# Mutating a minibinder against a Weeksellaceae kinase

The target was serine/threonine-protein kinase B from Weeksellaceae, possibly a single domain of it: MIIYCENDNEIFIPYDNLSGVLIENLELHRAKLENMNLTNTSFFKSNLRGAFLFNSNLINSNLSFTKLITTDLRDALLLNANLSKSVASYCDFSHAKLQGANLEGAQIDFANFTNANLSGTNMLCIDIKNAIFKDTIYNTETIWPKDFEPSVNGCILL

The starting binder was a 65-residue minibinder: QLSRMMKHFENILKSLGMPEVDFSKIPAEEFDEENVNKEIDKAVAEGILTKEQGERAKKIFKLYA

All structures and binding changes described here were predicted by a computational model, not measured.

1. The first variant put alanine in place of Ser15, in the binder's first helix, and was predicted to bind better. Serine had only grazed the target's Asn112 and Ile132, whereas alanine settled against Asn112. A small side chain that favors helices may have seated this stretch more neatly. The variant became the template, the design on which further mutations were made.

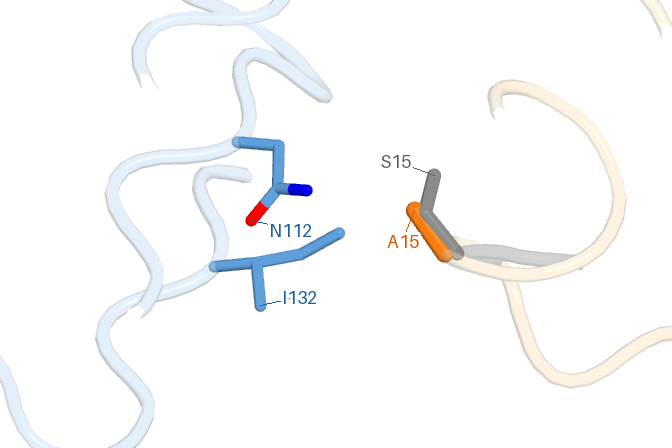
Alanine in place of binder Ser15 near target Asn112 and Ile132, with the old side chain gray, the new one orange and target residues blue. Each close-up shows one of several predicted models, with close polar atoms joined by dashes; the text follows the consensus of the predictions, so the two can differ.

2. With leucine in place of Ile12, also in the first helix, predicted affinity was lower. Both side chains rested on the target's Thr70, but the binder's Arg4 stopped packing against target Glu6. Since the two residues are similarly large and hydrophobic, shape was the likely issue. The template kept Ile12.

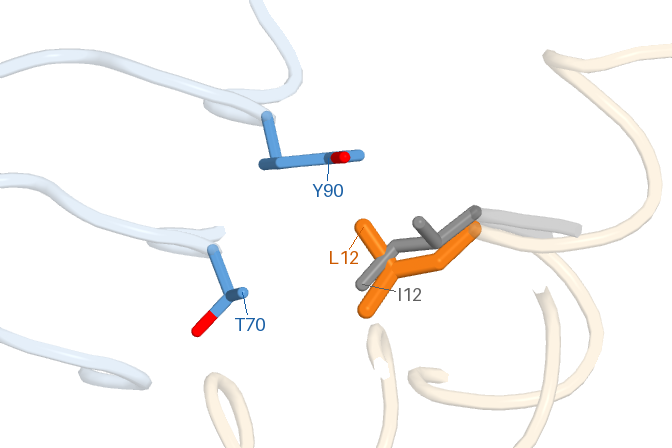
Leucine in place of binder Ile12, with target Thr70 and Tyr90.

3. Threonine in place of Ala15, serine in place of Glu33 and lysine in place of Ala65 together weakened predicted binding. Threonine still lay against the target's Asn112, position 33 in the second helix had no lasting target contact either way, and the terminal lysine preserved backbone hydrogen bonds to target His29 and Arg30. These contacts did not explain the decline, and none of the mutations was kept.

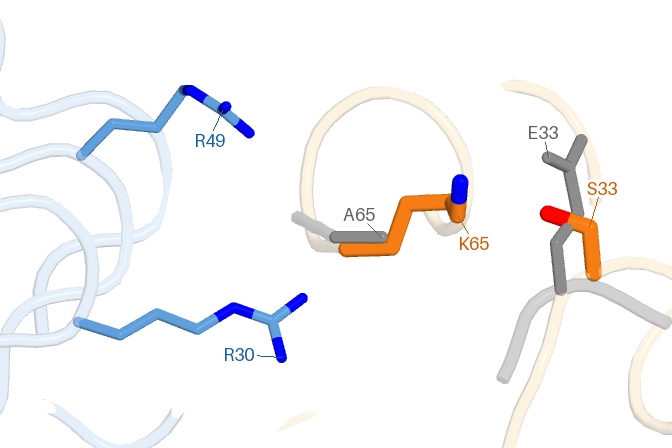
Lysine in place of binder Ala65 and serine in place of Glu33, with target Arg30 and Arg49.

4. Asparagine in place of Ile12 was predicted to bind far worse. Isoleucine had leaned on the target's Thr70, but the variant could not be placed reliably on the target, leaving no new contacts to interpret. Taken with the leucine result, this suggested that the site needed both a nonpolar surface and isoleucine's particular branching. Ile12 stayed.

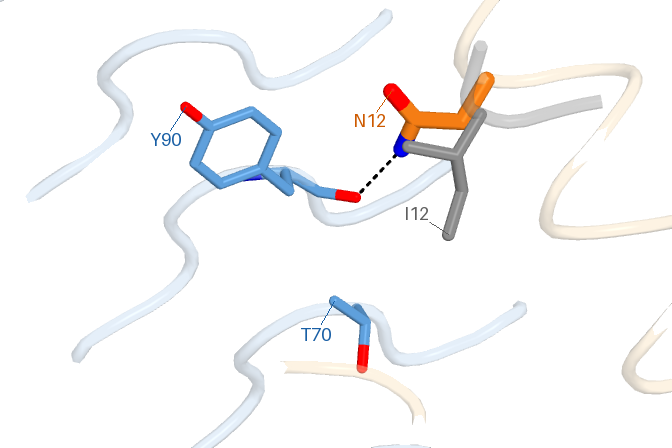
Asparagine in place of binder Ile12, with target Thr70 and Tyr90.

5. Lysine in place of Arg56, in the third helix, left predicted affinity about the same. Each side chain merely brushed the target's Phe110, so exchanging one long, positive residue for another probably altered little at this marginal contact. The template retained arginine.

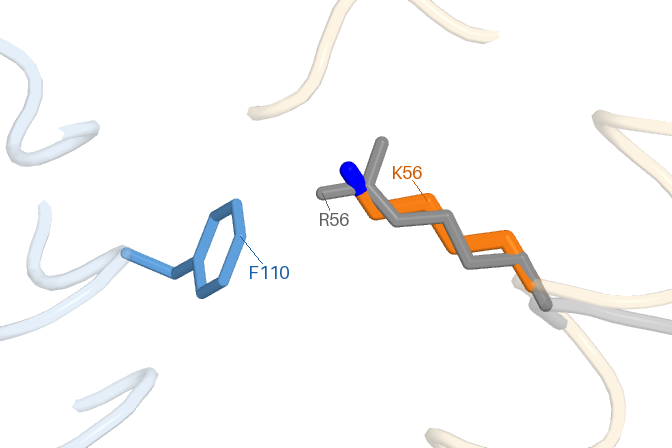
Lysine in place of binder Arg56, beside target Phe110.

6. Methionine in place of Arg4, in the first helix, made no appreciable difference to predicted binding. Arginine had formed salt bridges with the target's Glu6 and Glu34 and packed against Glu6 and Phe52. Methionine instead lay across target Lys32, Glu34, Phe52 and Phe54. Added nonpolar packing may have offset the lost charge pairing. Arg4 remained in the template.

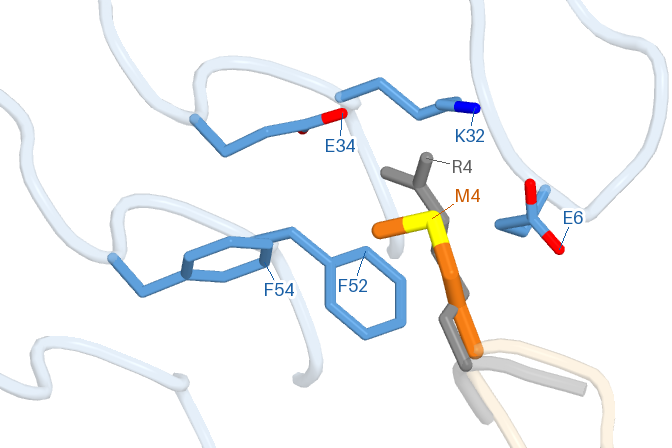
Methionine in place of binder Arg4, among target Glu6, Lys32, Glu34, Phe52 and Phe54.

7. A variant with lysine in place of Arg4, isoleucine in place of Leu63 and glycine in place of Ala65 was predicted to bind worse. Lysine kept the target's Glu34 and Phe52 as partners, but lost Glu6 and sat near the similarly charged Lys32. In the third helix, isoleucine reproduced leucine's contacts with target Arg49 and Tyr90, while the terminal glycine held a backbone hydrogen bond to target Arg30 but not His29. Any of the three could have contributed, and all were dropped.

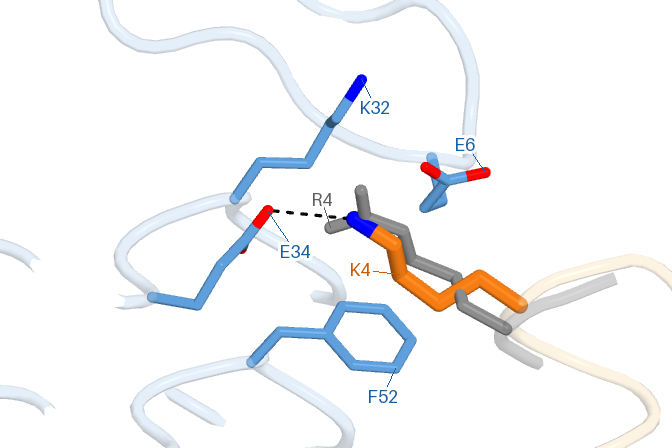
Lysine in place of binder Arg4, with target Glu6, Lys32, Glu34 and Phe52.

8. With aspartate in place of Tyr64, at the end of the third helix, the modelled interface improved. Tyrosine had simply rested on the target's Thr70. Aspartate maintained that packing, hydrogen-bonded to Thr70 and formed a salt bridge with target Arg30. Its backbone also bonded to target His29 and Arg49, while the binder's Ala65 gave up its bonds to His29 and Arg30. A short, negative side chain appeared to suit this basic, polar patch, and the variant became the template.

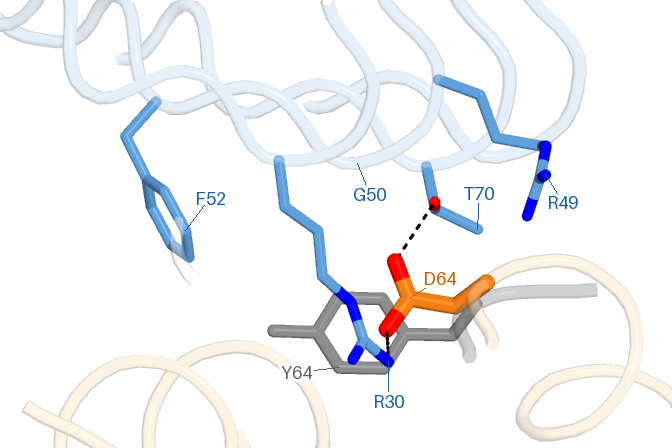
Aspartate in place of binder Tyr64, with target Arg30, Arg49, Gly50, Phe52 and Thr70.

9. Arginine in place of Leu2 left predicted binding essentially unchanged. Neither residue, in the loop at the binder's amino terminus, made a persistent contact with the target, which probably explained why the added charge mattered so little. The mutation was not adopted.

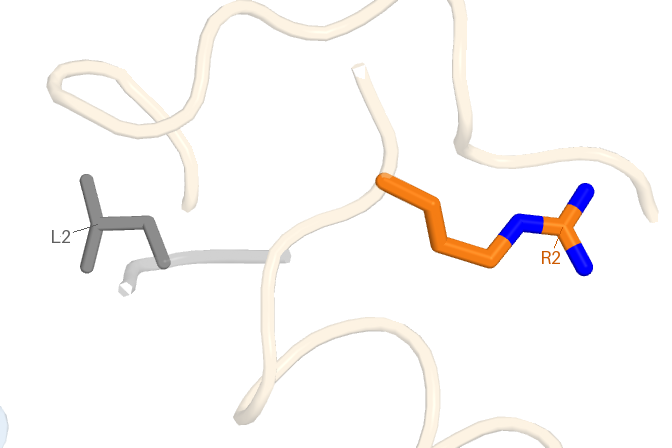
Arginine in place of binder Leu2, with the old binder overlaid on the new pose and no target residue close enough to draw.

10. Valine in place of Leu2 was predicted to bind about as well as the template. Like leucine and arginine, the smaller valine found no regular partner on the target, suggesting a tolerant position outside the interface. Leucine stayed.

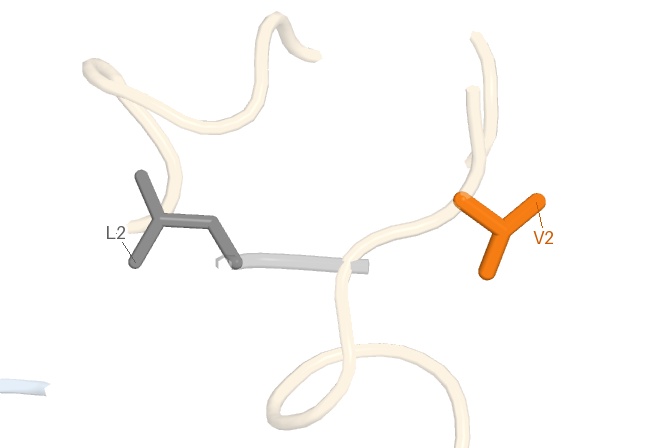
Valine in place of binder Leu2, with the old binder overlaid on the new pose and no target residue near enough to show.

11. Proline in place of Met5, paired with glutamine in place of Arg56, was predicted to boost binding. Proline packed against the target's Glu6 and Arg30, as methionine had. Arg56 had no dependable contact in this template, whereas glutamine lightly touched target Tyr90 and Phe110. Proline may have stiffened the start of the first helix, or glutamine may have suited the aromatic patch, but their effects could not be separated. Both entered the template.

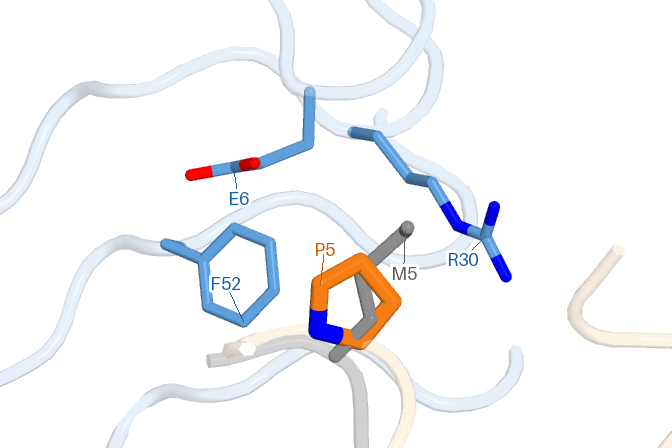
Proline in place of binder Met5, with target Glu6, Arg30 and Phe52.

12. The next variant combined proline in place of Arg4, lysine in place of Gln56 and lysine in place of Ala65, and its predicted affinity was much lower. Proline gave up the salt bridges to target Glu6 and Glu34 and only skimmed Glu6 and Phe52. The binder's Ile12 also lost its packing against target Tyr90, although Lys56 now lay against target Phe110 and Lys65 added a backbone bond to target His29. Removing arginine was a plausible but unisolated cause. The template was unchanged.

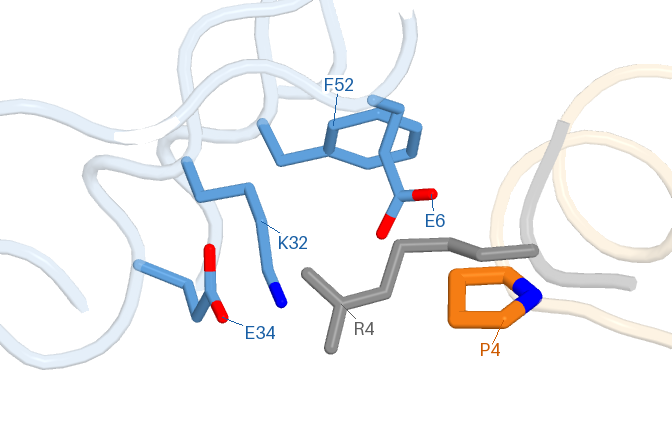
Proline in place of binder Arg4, with target Glu6, Lys32, Glu34 and Phe52.

13. Isoleucine in place of Met18, aspartate in place of Glu29 and glutamate in place of Lys59 gave stronger predicted binding. Loop positions 18 and 29 had no sustained target contact before or after, and position 59, in the third helix, only grazed the target's Tyr90 with either charge. The contacts did not account for the gain. All three mutations were carried into the template.

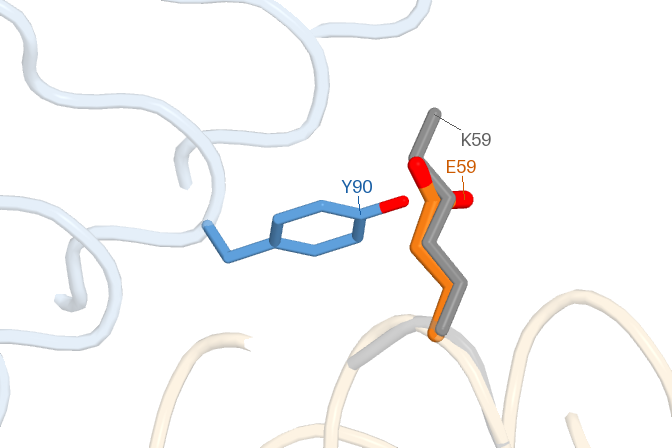
Glutamate in place of binder Lys59, beside target Tyr90.

14. With alanine in place of Leu16, in the first helix, the modelled interface deteriorated sharply. Leucine had nestled against the rings of the target's Tyr90 and Phe110, while alanine reached neither and made only glancing contact with target Ile132. A methyl group was probably too small to cover this hydrophobic surface, and the template kept leucine.

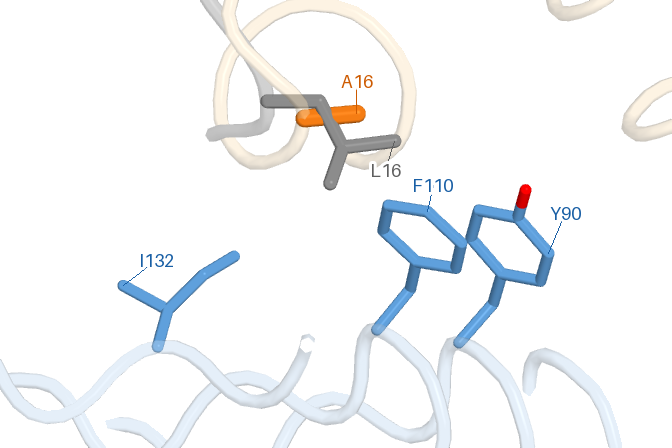
Alanine in place of binder Leu16, with target Tyr90, Phe110 and Ile132.

15. Valine in place of Ile60, in the third helix, produced about the same predicted affinity. The shorter side chain still met the target's Tyr90, and the binder's Glu59 gained a hydrogen bond to that tyrosine. Either the missing carbon mattered little or the new bond made up for it. Ile60 was retained.

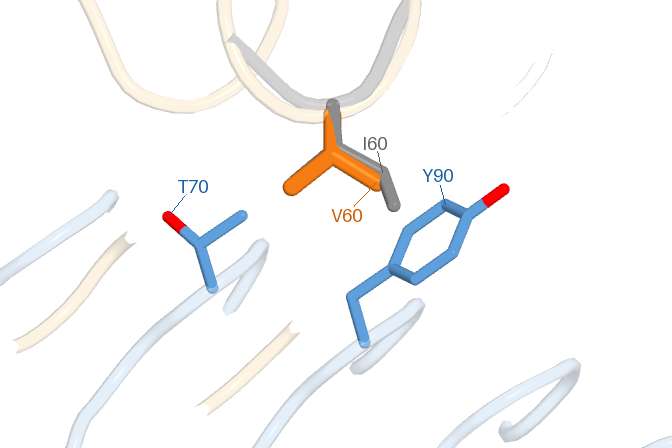
Valine in place of binder Ile60, with target Thr70 and Tyr90.

16. With valine in place of Leu16, predicted binding held roughly level. Valine preserved the packing against target Tyr90 and Phe110, and the binder's Ala15 came to rest against target Asn112. Set beside the alanine result, this implied that position 16 could shrink somewhat, provided it still reached both rings. The template continued with Leu16.

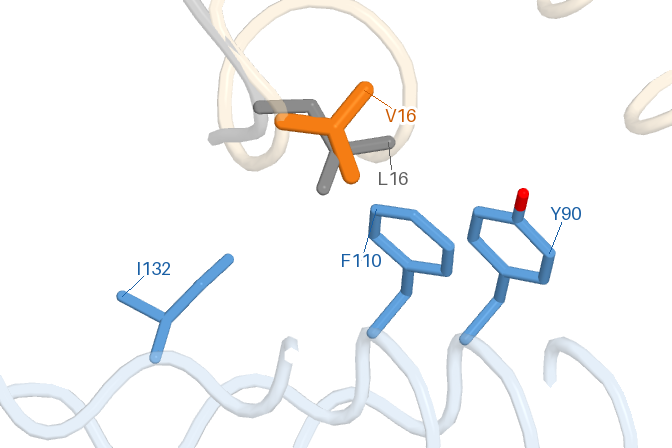
Valine in place of binder Leu16, with target Tyr90, Phe110 and Ile132.

17. Tryptophan in place of His8, glutamine in place of Asp64 and arginine in place of Ala65 were together predicted to diminish binding greatly. In the first helix, tryptophan kept histidine's hydrogen bond to the target's Thr70 backbone and its contact with Asp72, but packed against Thr70 instead of Phe52. Glutamine traded the salt bridge with target Arg30 for a hydrogen bond and lost the backbone bonds to His29 and Arg49, while Arg65 brought positive charge close to Arg30. The binder's Pro5 lost contact with target Arg30, as did its Ile12 with target Thr70 and Tyr90. New contacts, including hydrogen bonds from binder Asn11 to target Asp92 and Ser94, evidently did not compensate. Bulk and charge repulsion may both have contributed, and the variant was set aside.

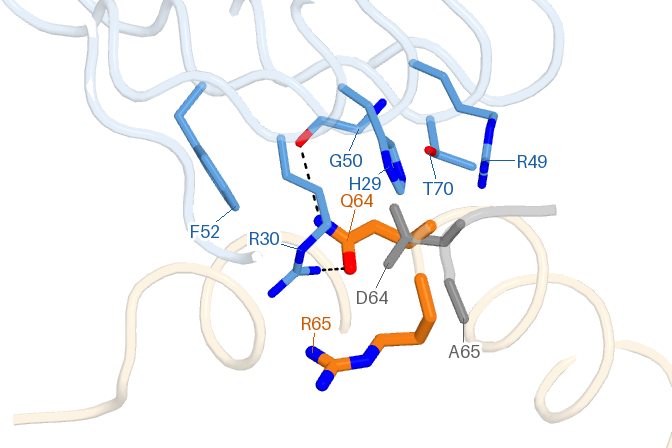
Glutamine in place of binder Asp64 and arginine in place of Ala65, with target His29, Arg30, Arg49, Gly50, Phe52 and Thr70.

18. Methionine in place of Arg4, this time with glutamine in place of Ala15, made predicted binding much weaker. Methionine lay against the target's Glu6, Phe52 and Phe54 without arginine's salt bridges. Glutamine hydrogen-bonded to target Asn112, where alanine had only brushed Asn112 and Ile132. Because methionine alone had been neutral, suspicion fell on the larger residue at position 15, though that earlier test used a different template. Neither mutation was kept.

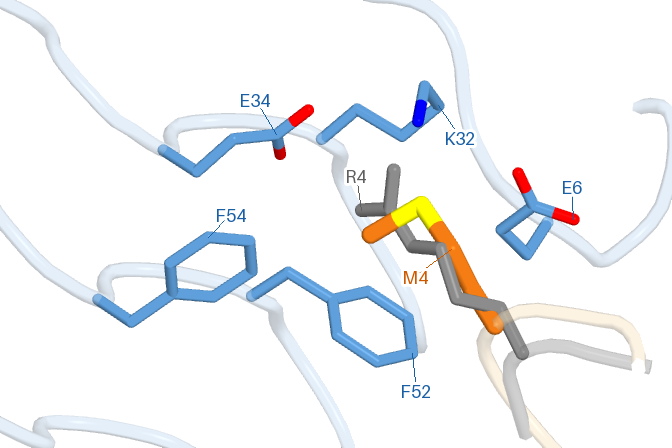
Methionine in place of binder Arg4, with target Glu6, Lys32, Glu34, Phe52 and Phe54.

The best design overall was variant 13, which was predicted to bind far better than the starting binder. It carried the new residues Pro5, Ala15, Ile18, Asp29, Gln56, Glu59 and Asp64.

Its sequence was: QLSRPMKHFENILKALGIPEVDFSKIPADEFDEENVNKEIDKAVAEGILTKEQGEQAKEIFKLDA

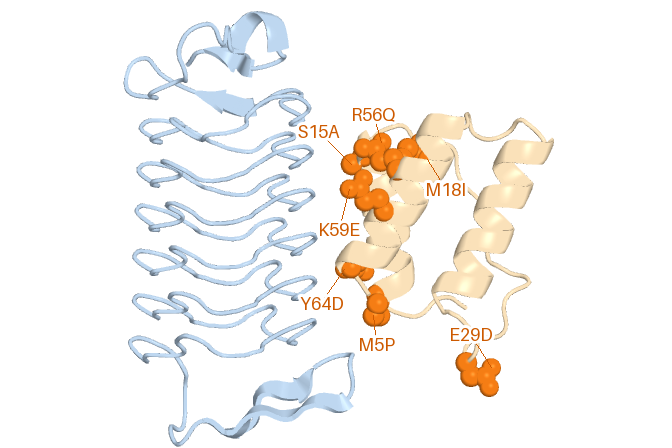
The final complex, with the target pale blue, the binder pale orange and side chains that differ from the start as orange spheres.

The predictions favored a binder that used its first and third helices to lay hydrophobic side chains over the target's Thr70, Tyr90 and Phe110. Binder position 12 preferred isoleucine to leucine and especially to asparagine. Position 16 accepted leucine or valine but not alanine, and position 60 took isoleucine or valine. Leu63 added packing against target Ile69 and Tyr90, and Gln56 hydrogen-bonded to Tyr90 in the final model.

Around that core, the predictions favored aspartate at binder position 64, facing target Arg30, and a small alanine at position 15. Position 4 suited a long side chain, either arginine pairing with target Glu6 and Glu34 or, in its one isolated test, methionine covering the nearby phenylalanines. The binder's Pro5 and His8 both sat against target Phe52, with His8 also bonding to the Thr70 backbone, although neither position was tested alone.

The clearest things to avoid were reshaping Ile12 or making it polar, and shrinking position 16 out of reach of the aromatic rings. With less certainty, because the mutations came in groups, the predictions also disfavored proline or lysine at position 4, tryptophan at 8, larger residues at 15, and positive charge at the binder's carboxyl end near the target's Arg30 and Arg49.